# Redesigning a nanobody against a Triparma heme-binding protein

The target is a heme-binding protein from Triparma, possibly just one domain of it: MPKSIKTLTLAEAEQISAKIEDEASSRSLLMCFTIVDCGGREVLSKRMDGAKFTSVSIARNKALTSSGHMKPTSVLGTAGNRSIELSNNQMFSVVGGGRPICFEGEVVGAVGISGGTPAEDDEIARNAIGSVFPQSKL

The starting nanobody, numbered sequentially like the target: QVQLQESGGGLVQAGGSLRLSCAASGSIFSDYEMGWYRQAPGKQRELVAVIYNKRIYYADSVKGRFTISRDNAKNTVYLQMDSLRPEDTAVYYCNAALAGGDYENYWGQGTQVTVSS

A model of the two together, with the target as the first chain:
Amino acid sequence: MPKSIKTLTLAEAEQISAKIEDEASSRSLLMCFTIVDCGGREVLSKRMDGAKFTSVSIARNKALTSSGHMKPTSVLGTAGNRSIELSNNQMFSVVGGGRPICFEGEVVGAVGISGGTPAEDDEIARNAIGSVFPQSKL
Amino acid sequence: QVQLQESGGGLVQAGGSLRLSCAASGSIFSDYEMGWYRQAPGKQRELVAVIYNKRIYYADSVKGRFTISRDNAKNTVYLQMDSLRPEDTAVYYCNAALAGGDYENYWGQGTQVTVSS
Repeated sequence: MPKSIKTLTLAEAEQISAKIEDEASSRSLLMCFTIVDCGGREVLSKRMDGAKFTSVSIARNKALTSSGHMKPTSVLGTAGNRSIELSNNQMFSVVGGGRPICFEGEVVGAVGISGGTPAEDDEIARNAIGSVFPQSKL
Repeated sequence: QVQLQESGGGLVQAGGSLRLSCAASGSIFSDYEMGWYRQAPGKQRELVAVIYNKRIYYADSVKGRFTISRDNAKNTVYLQMDSLRPEDTAVYYCNAALAGGDYENYWGQGTQVTVSS
């Protein structure tokens, strides 16, 4: 029997997106962000006007990494070990700003943000996810 | 290549103070967010404090007790830890990461801080 899995909807991604834009604007930050479903498939991607173009792929990489490893990207880096960064055609990132979205004990998607510092990207991702999934704690 | 070296860890009684230093070898400049993370046994690594230009962020658990500062001439970041508590016991890691850049992310090896009750 195939297994049923829960995954992020577009409507939920749009709510998270709106919160990211609000948070970025309130901090005078220009950001790119990507929201993926439980399979790492892109649901939504945006570049705020004036955000650096290079941040588009960086945000995507953070989202993919966080969905695949089911962890914030900020906890994956280590001194001297680059195995995650070099995997998957180098489409992964261990820089802060990627976070999984959790619902009822399952990862249903992830957010990746680039354009601020890694800590700012991570905090905004956490706040935006929490505004829609208040029980998400990864 | 950039290497980060932490120093200043050790054993201290609750209520005491320690100052951590992280010296960078190589070119670390104003475009890097630098700071400190910590990992207690059996827990996920967590942000403690970061500094980027004039912007400073502290975890809620350390606000008012810890102070981060940066000396660009010495290529060094400091963490002054006051009013230490047993729950501050952890390995403290220095981090330097280029804002918006995936390829410029550096970690130190960590320094142990142990706060006895």

All structures and effects described here come from computational predictions of the binding interface, not from measurements.

## 1. F29D+Y103T

The F29D+Y103T variant is predicted to bind more tightly than the starting nanobody and becomes the reference, the design on which further substitutions are made. Binder positions 29 (CDR1) and 103 (CDR3) both trade an aromatic ring for a small polar side chain. Neither holds a steady target contact before or after, so contacts do not explain the gain.

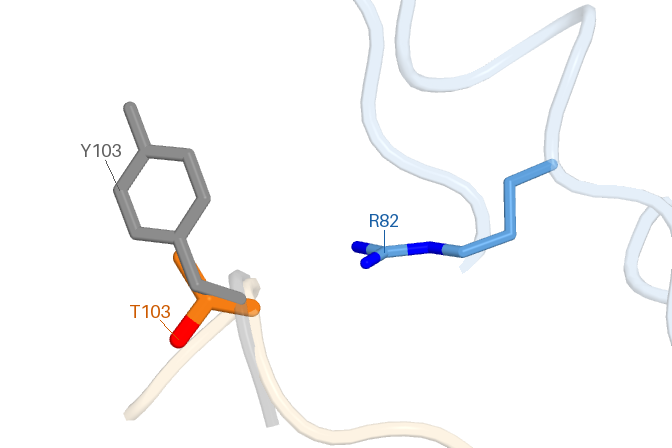
Y103T near target R82, with the old side chain in gray, the new one in orange and the target in blue. Dashes in these pictures mark polar contacts in a single prediction; the text counts only contacts that most of the models share.

## 2. Y52P+Y57E

With Y52P+Y57E in place, the binder is predicted to fall far short of the reference, and no reliable bound structure emerges. In the reference, these CDR2 tyrosines rest against the target, Y52 on T117 and Y57 on E123. Proline may distort the loop, while glutamate may be repelled by target E123.

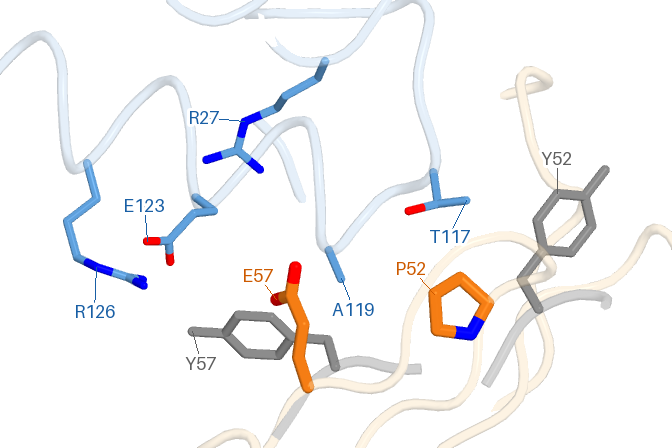
Y52P and Y57E with target R27, T117, A119, E123 and R126.

## 3. G100L

The predicted effect of G100L on binding is strongly negative. In CDR3, G100 only grazes target I58 and G116. Leucine gains a backbone hydrogen bond to target K52, but binder R45 loses its hydrogen bonds to the backbone of target S74 and G77, and binder N105 leaves target V95. The loop may need glycine's small size or flexibility to sit properly.

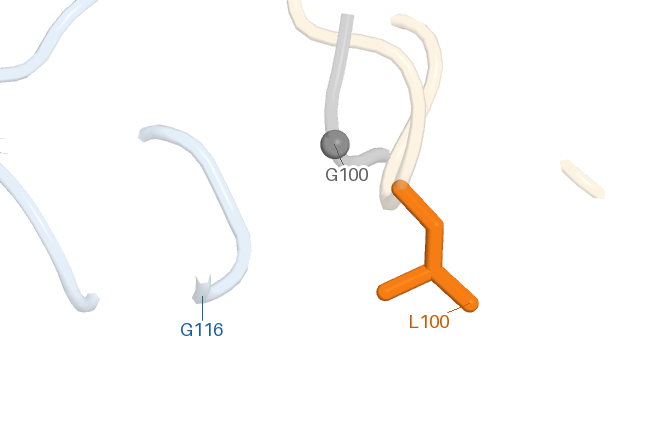
G100L beside target G116.

## 4. N53K

The N53K variant is expected to bind more tightly than the reference and takes its place. Neither side chain at this CDR2 position makes a lasting target contact. Lysine's positive charge might suit the acidic target surface that CDR2 faces, but no direct interaction accounts for the improvement.

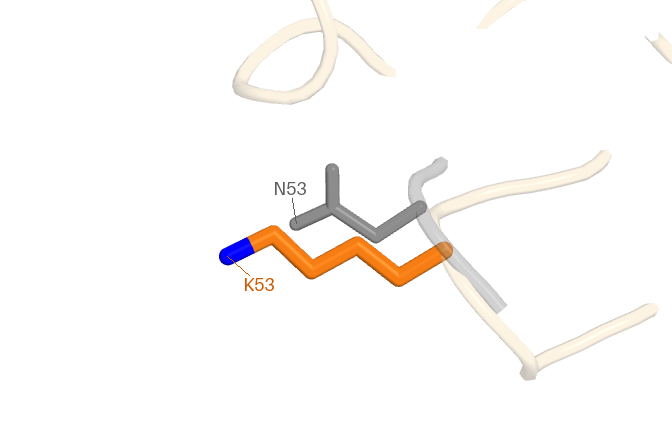
N53K, with no target residue close enough to draw.

## 5. L98M

With L98M in place, the binder is predicted to roughly match the reference, which keeps its leucine. Both hydrophobic side chains merely brush target P118, so this CDR3 position probably contributes little directly. A hydrogen bond from binder Y57 to target R126 disappears at no evident cost.

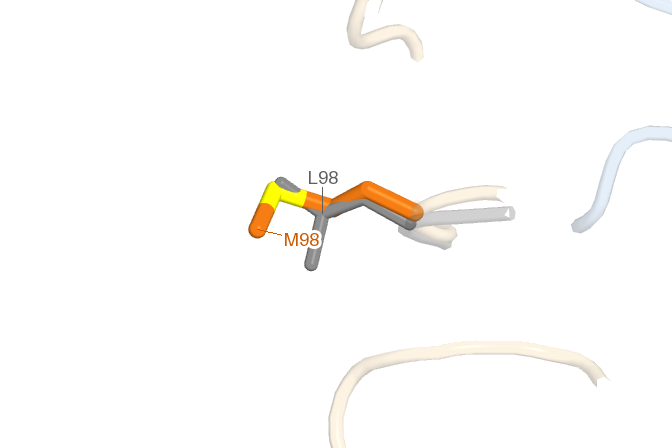
L98M, with no target residue near enough to show.

## 6. Y52S+Y57F

The computed effect of Y52S+Y57F on binding is negative. Serine gives up Y52's packing on target T117. Phenylalanine still lies against target E123 but lacks the hydroxyl that bonded to target R126.

Nearby, binder E33 loses its hold on target A119, and binder Q44 leaves target V75. Binder R55 gains a salt bridge to target E123, but like charges also meet: binder E33 approaches target E120, and R55 approaches target R27. Either substitution could be behind this rearrangement.

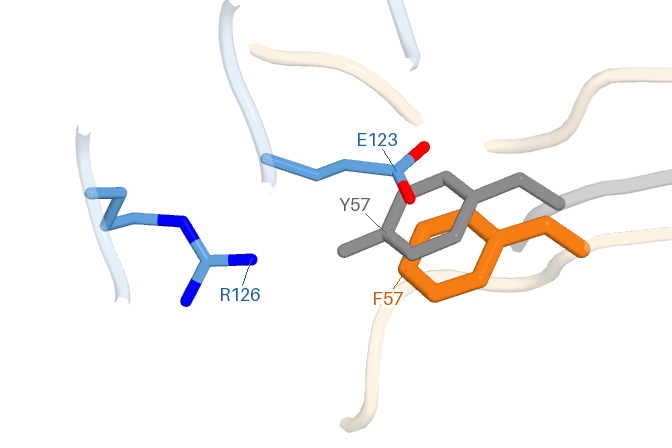
Y57F with target E123 and R126.

## 7. Y57N+A99V

The Y57N+A99V variant is predicted to bind more tightly and becomes the new reference. In CDR2, asparagine replaces the tyrosine's packing on target E123 and hydrogen bond to target R126 with a hydrogen bond to E123. Its neutral amide is a natural donor for a carboxylate.

In CDR3, valine keeps alanine's contact with target T117 while offering more nonpolar surface. The design gains despite losing a backbone hydrogen bond between binder G100 and target G116, though neither substitution can be credited alone.

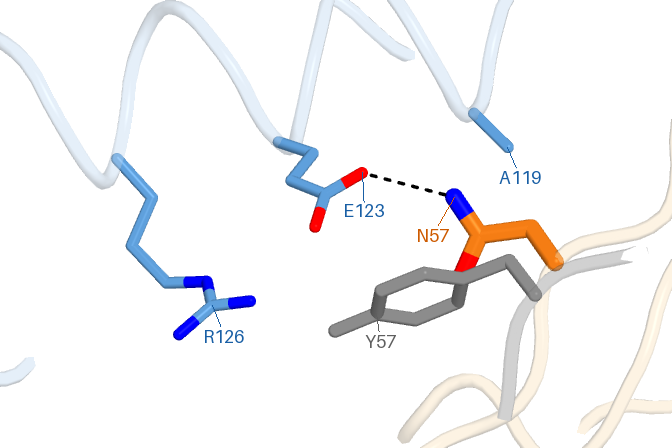
Y57N with target A119, E123 and R126.

## 8. D102Y

With D102Y in place, the binder is expected to underperform the reference. In CDR3, D102 lies against target I58 and hydrogen-bonds to target N61 and S93. Tyrosine packs on I58 and N61, hydrogen-bonds to target S57, and uses its backbone to bond with target S93, V94 and V95.

However, the whole binder shifts. Its A97 and V99 settle on target P118 and its T103 on target E85, while framework residues Q44 and R45 leave target V75 and R45 loses its bond to target S74. New local contacts apparently do not make up for a weakened framework anchor.

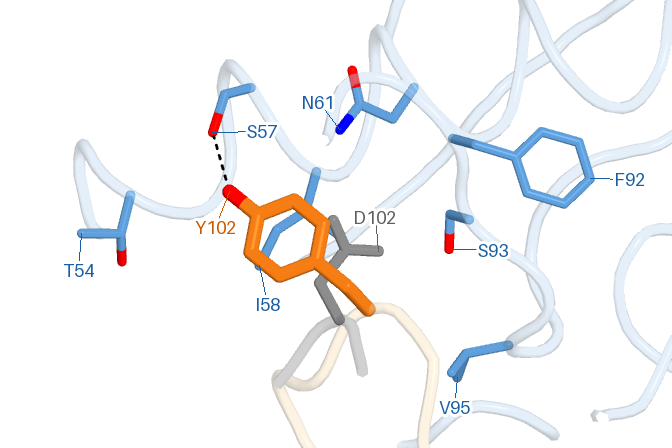
D102Y among target T54, S57, I58, N61, F92, S93 and V95.

## 9. V99A+E104D

The predicted effect of V99A+E104D on binding is about neutral, and the reference stays. Alanine only skims target G116, T117 and P118, where valine packed on T117. CDR3 position 104 has no steady target contact with either acidic residue. Unless the substitutions offset each other, valine's fuller packing matters little.

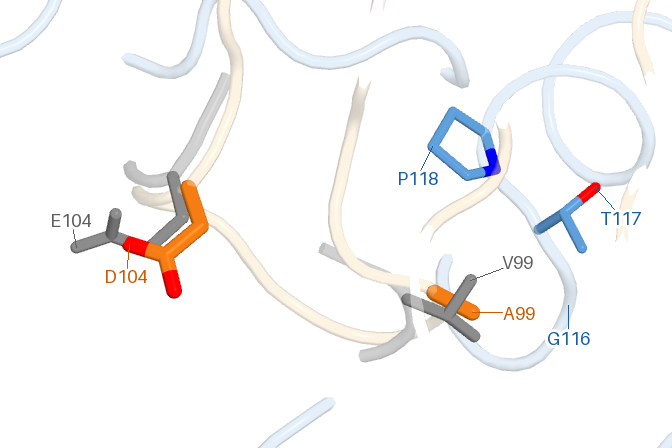
V99A and E104D with target G116, T117 and P118.

## 10. G101W+D102S

The G101W+D102S variant is predicted to bind less tightly than the reference. Despite its bulk, tryptophan touches target I58 and V95 as lightly as glycine did. Serine stays against I58 and makes backbone hydrogen bonds with target S93 and V94, but loses aspartate's bond to target N61. As with D102Y, binder R45 releases target S74. Aspartate may help position CDR3, although the tryptophan could also be responsible.

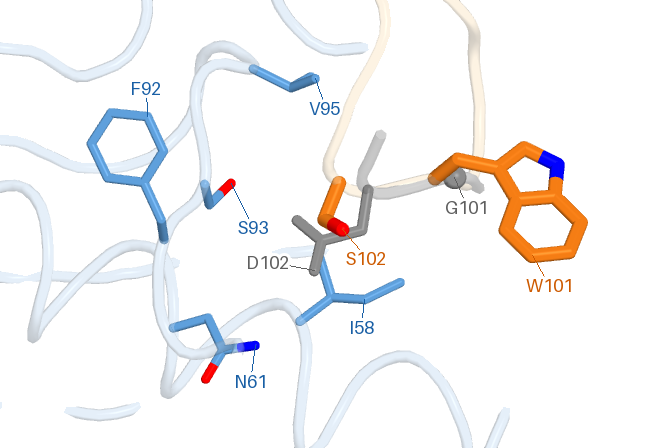
G101W and D102S with target I58, N61, F92, S93 and V95.

## 11. R55L

With R55L in place, the binder is predicted to do far worse than the reference and has no dependable docked position. In CDR2, R55 forms a salt bridge with target E120. Leucine offers neither charge nor hydrogen-bond donors to that carboxylate, suggesting that the pairing is an important anchor.

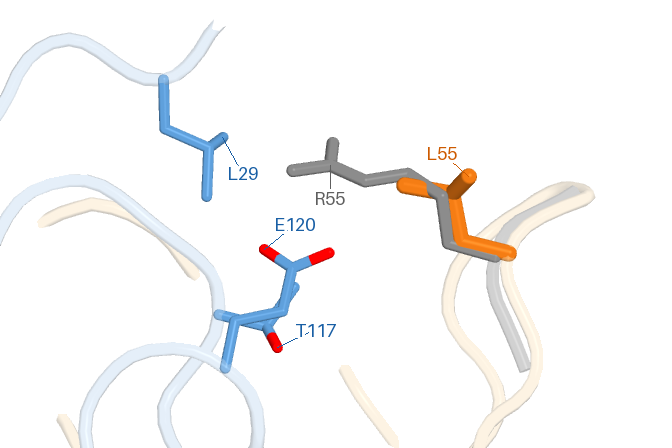
R55L, laid onto the reference pose, with target L29, T117 and E120.

## 12. R55A

The modelled effect of R55A on binding is strongly negative. Alanine loses the salt bridge to target E120 and makes no steady contact in its place. The losses spread: binder E33 stops packing on target T117, binder N57 releases target E123, and binder R45 releases target S74. Binder D102 gains a backbone hydrogen bond to target S93, evidently too little to compensate. Since a small residue also does badly, the missing arginine is a likelier cause than a clash from leucine.

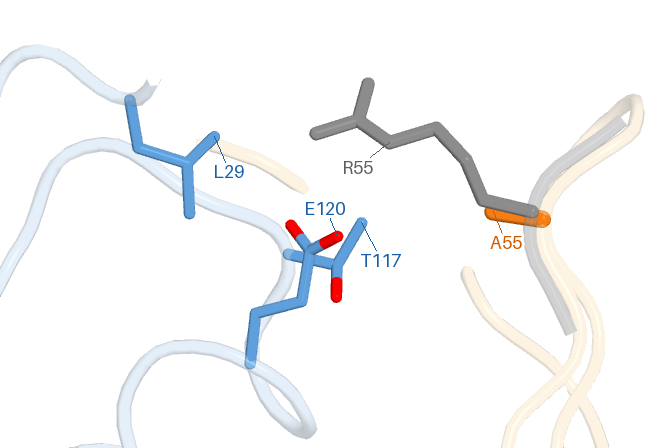
R55A with target L29, T117 and E120.

## 13. R55Y+G101H

The R55Y+G101H variant is predicted to bind far less tightly than the reference, with no trustworthy complex to inspect. Tyrosine can donate a hydrogen bond but cannot reproduce R55's charge pairing with target E120. Histidine adds bulk where G101 skimmed target I58 and V95, though losing arginine could be explanation enough.

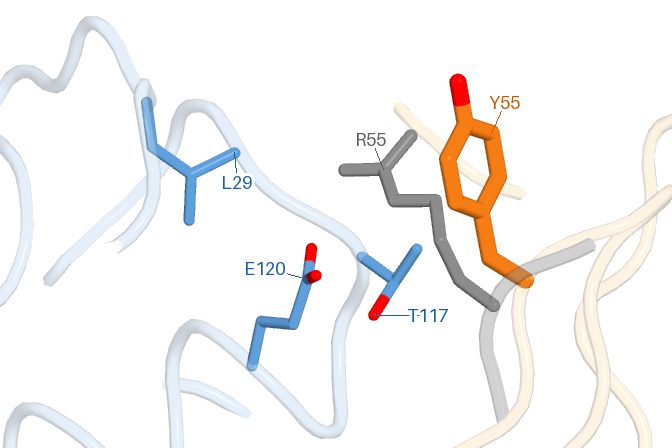
R55Y with target L29, T117 and E120.

## 14. Y52W+R55I

With Y52W+R55I in place, the binder is expected to trail the reference by a wide margin, and its placement is uncertain. Tryptophan enlarges the ring that rested on target T117, while isoleucine removes the charge facing target E120. Because replacing R55 alone is so costly, this design says little about tryptophan.

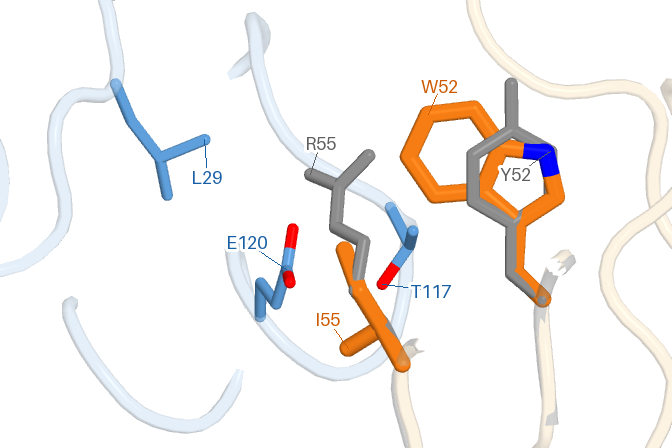
Y52W and R55I, laid onto the reference pose, with target L29, T117 and E120.

## 15. V99I+N105H

The predicted effect of V99I+N105H on binding is strongly negative. Isoleucine packs on target T117 as valine did. Also in CDR3, N105 hydrogen-bonds to the backbone of target V94 and rests on V95. Histidine packs against target E85, V94 and V95 but lacks that bond, and binder E33 stops packing on target A119. The lost hydrogen bond is a plausible cause, although crowding by isoleucine cannot be excluded.

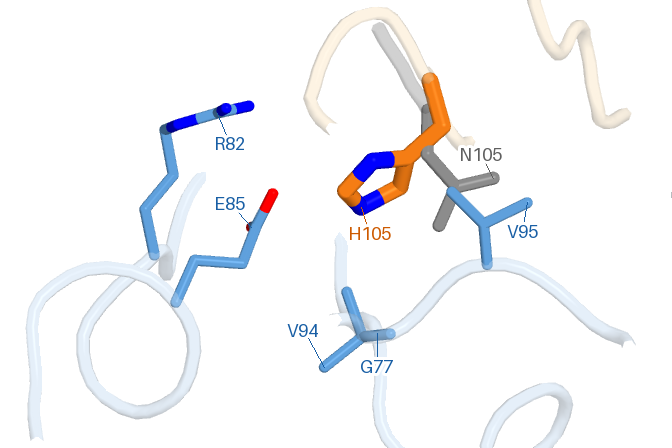
N105H with target G77, R82, E85, V94 and V95.

## 16. R55Y+V99N

The R55Y+V99N variant is predicted to bind far more weakly than the reference and yields no credible bound arrangement. The salt bridge partner for target E120 is again gone, and a polar amide replaces the valine that lay on target T117. Any separate cost of asparagine is masked by the loss of arginine.

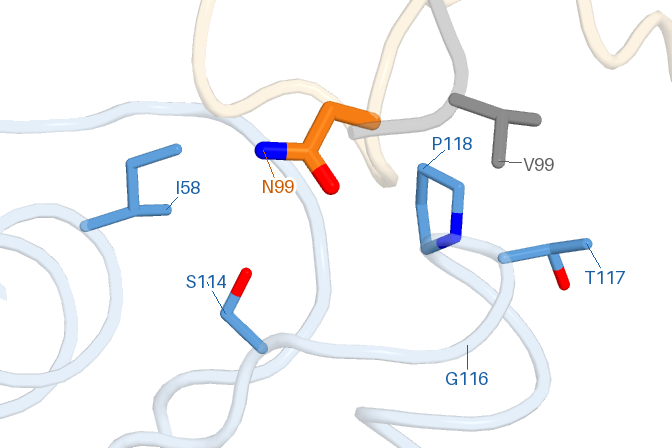
V99N, laid onto the reference pose, with target I58, S114, G116, T117 and P118.

## What this target wants from a binder

The best design is design 7, which carries F29D+N53K+Y57N+A99V+Y103T. It has a confidently modelled interface and is predicted to bind far better than the starting nanobody.

Its sequence is: QVQLQESGGGLVQAGGSLRLSCAASGSIDSDYEMGWYRQAPGKQRELVAVIYKKRINYADSVKGRFTISRDNAKNTVYLQMDSLRPEDTAVYYCNAALVGGDTENYWGQGTQVTVSS

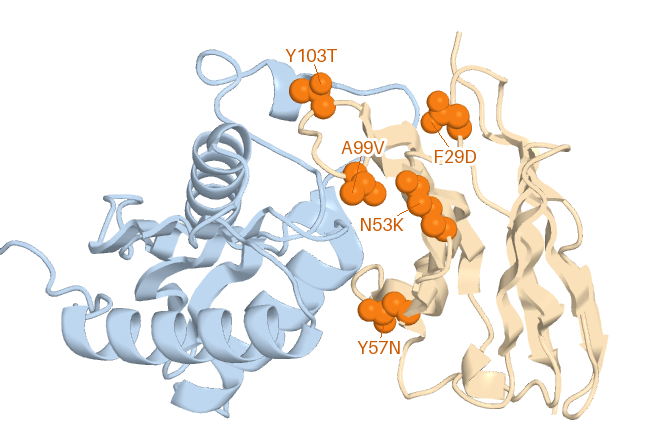
The final complex, with the target in pale blue, the binder in pale orange and the substituted side chains as orange spheres.

The predictions most clearly favor arginine at binder position 55, paired with target E120. Every design without it fares far worse. Next to this anchor, they favor a neutral hydrogen-bond donor at 57 for target E123, and tyrosine at 52 and a compact nonpolar residue at 99 against target T117, though these preferences rest on paired substitutions.

In CDR3, they favor glycine at 100, aspartate at 102 for target N61 and S93, and probably asparagine at 105 for the backbone of target V94. Binder D29, K53 and T103 accompany predicted gains without steady contacts.

The remaining interface residues are never substituted, so their value is inferred from the model. Binder E33 grips target T117 through A119. In the framework, Q44 rests on target P72 and V75, R45 bonds to the backbone of target S74 and G77, and W107 covers target G77 through A79.

The predictions argue against removing the charge at 55, adding bulk at positions 100 to 102, and trading a well-placed hydrogen bond for extra packing, especially when R45 or E33 is loosened as a result.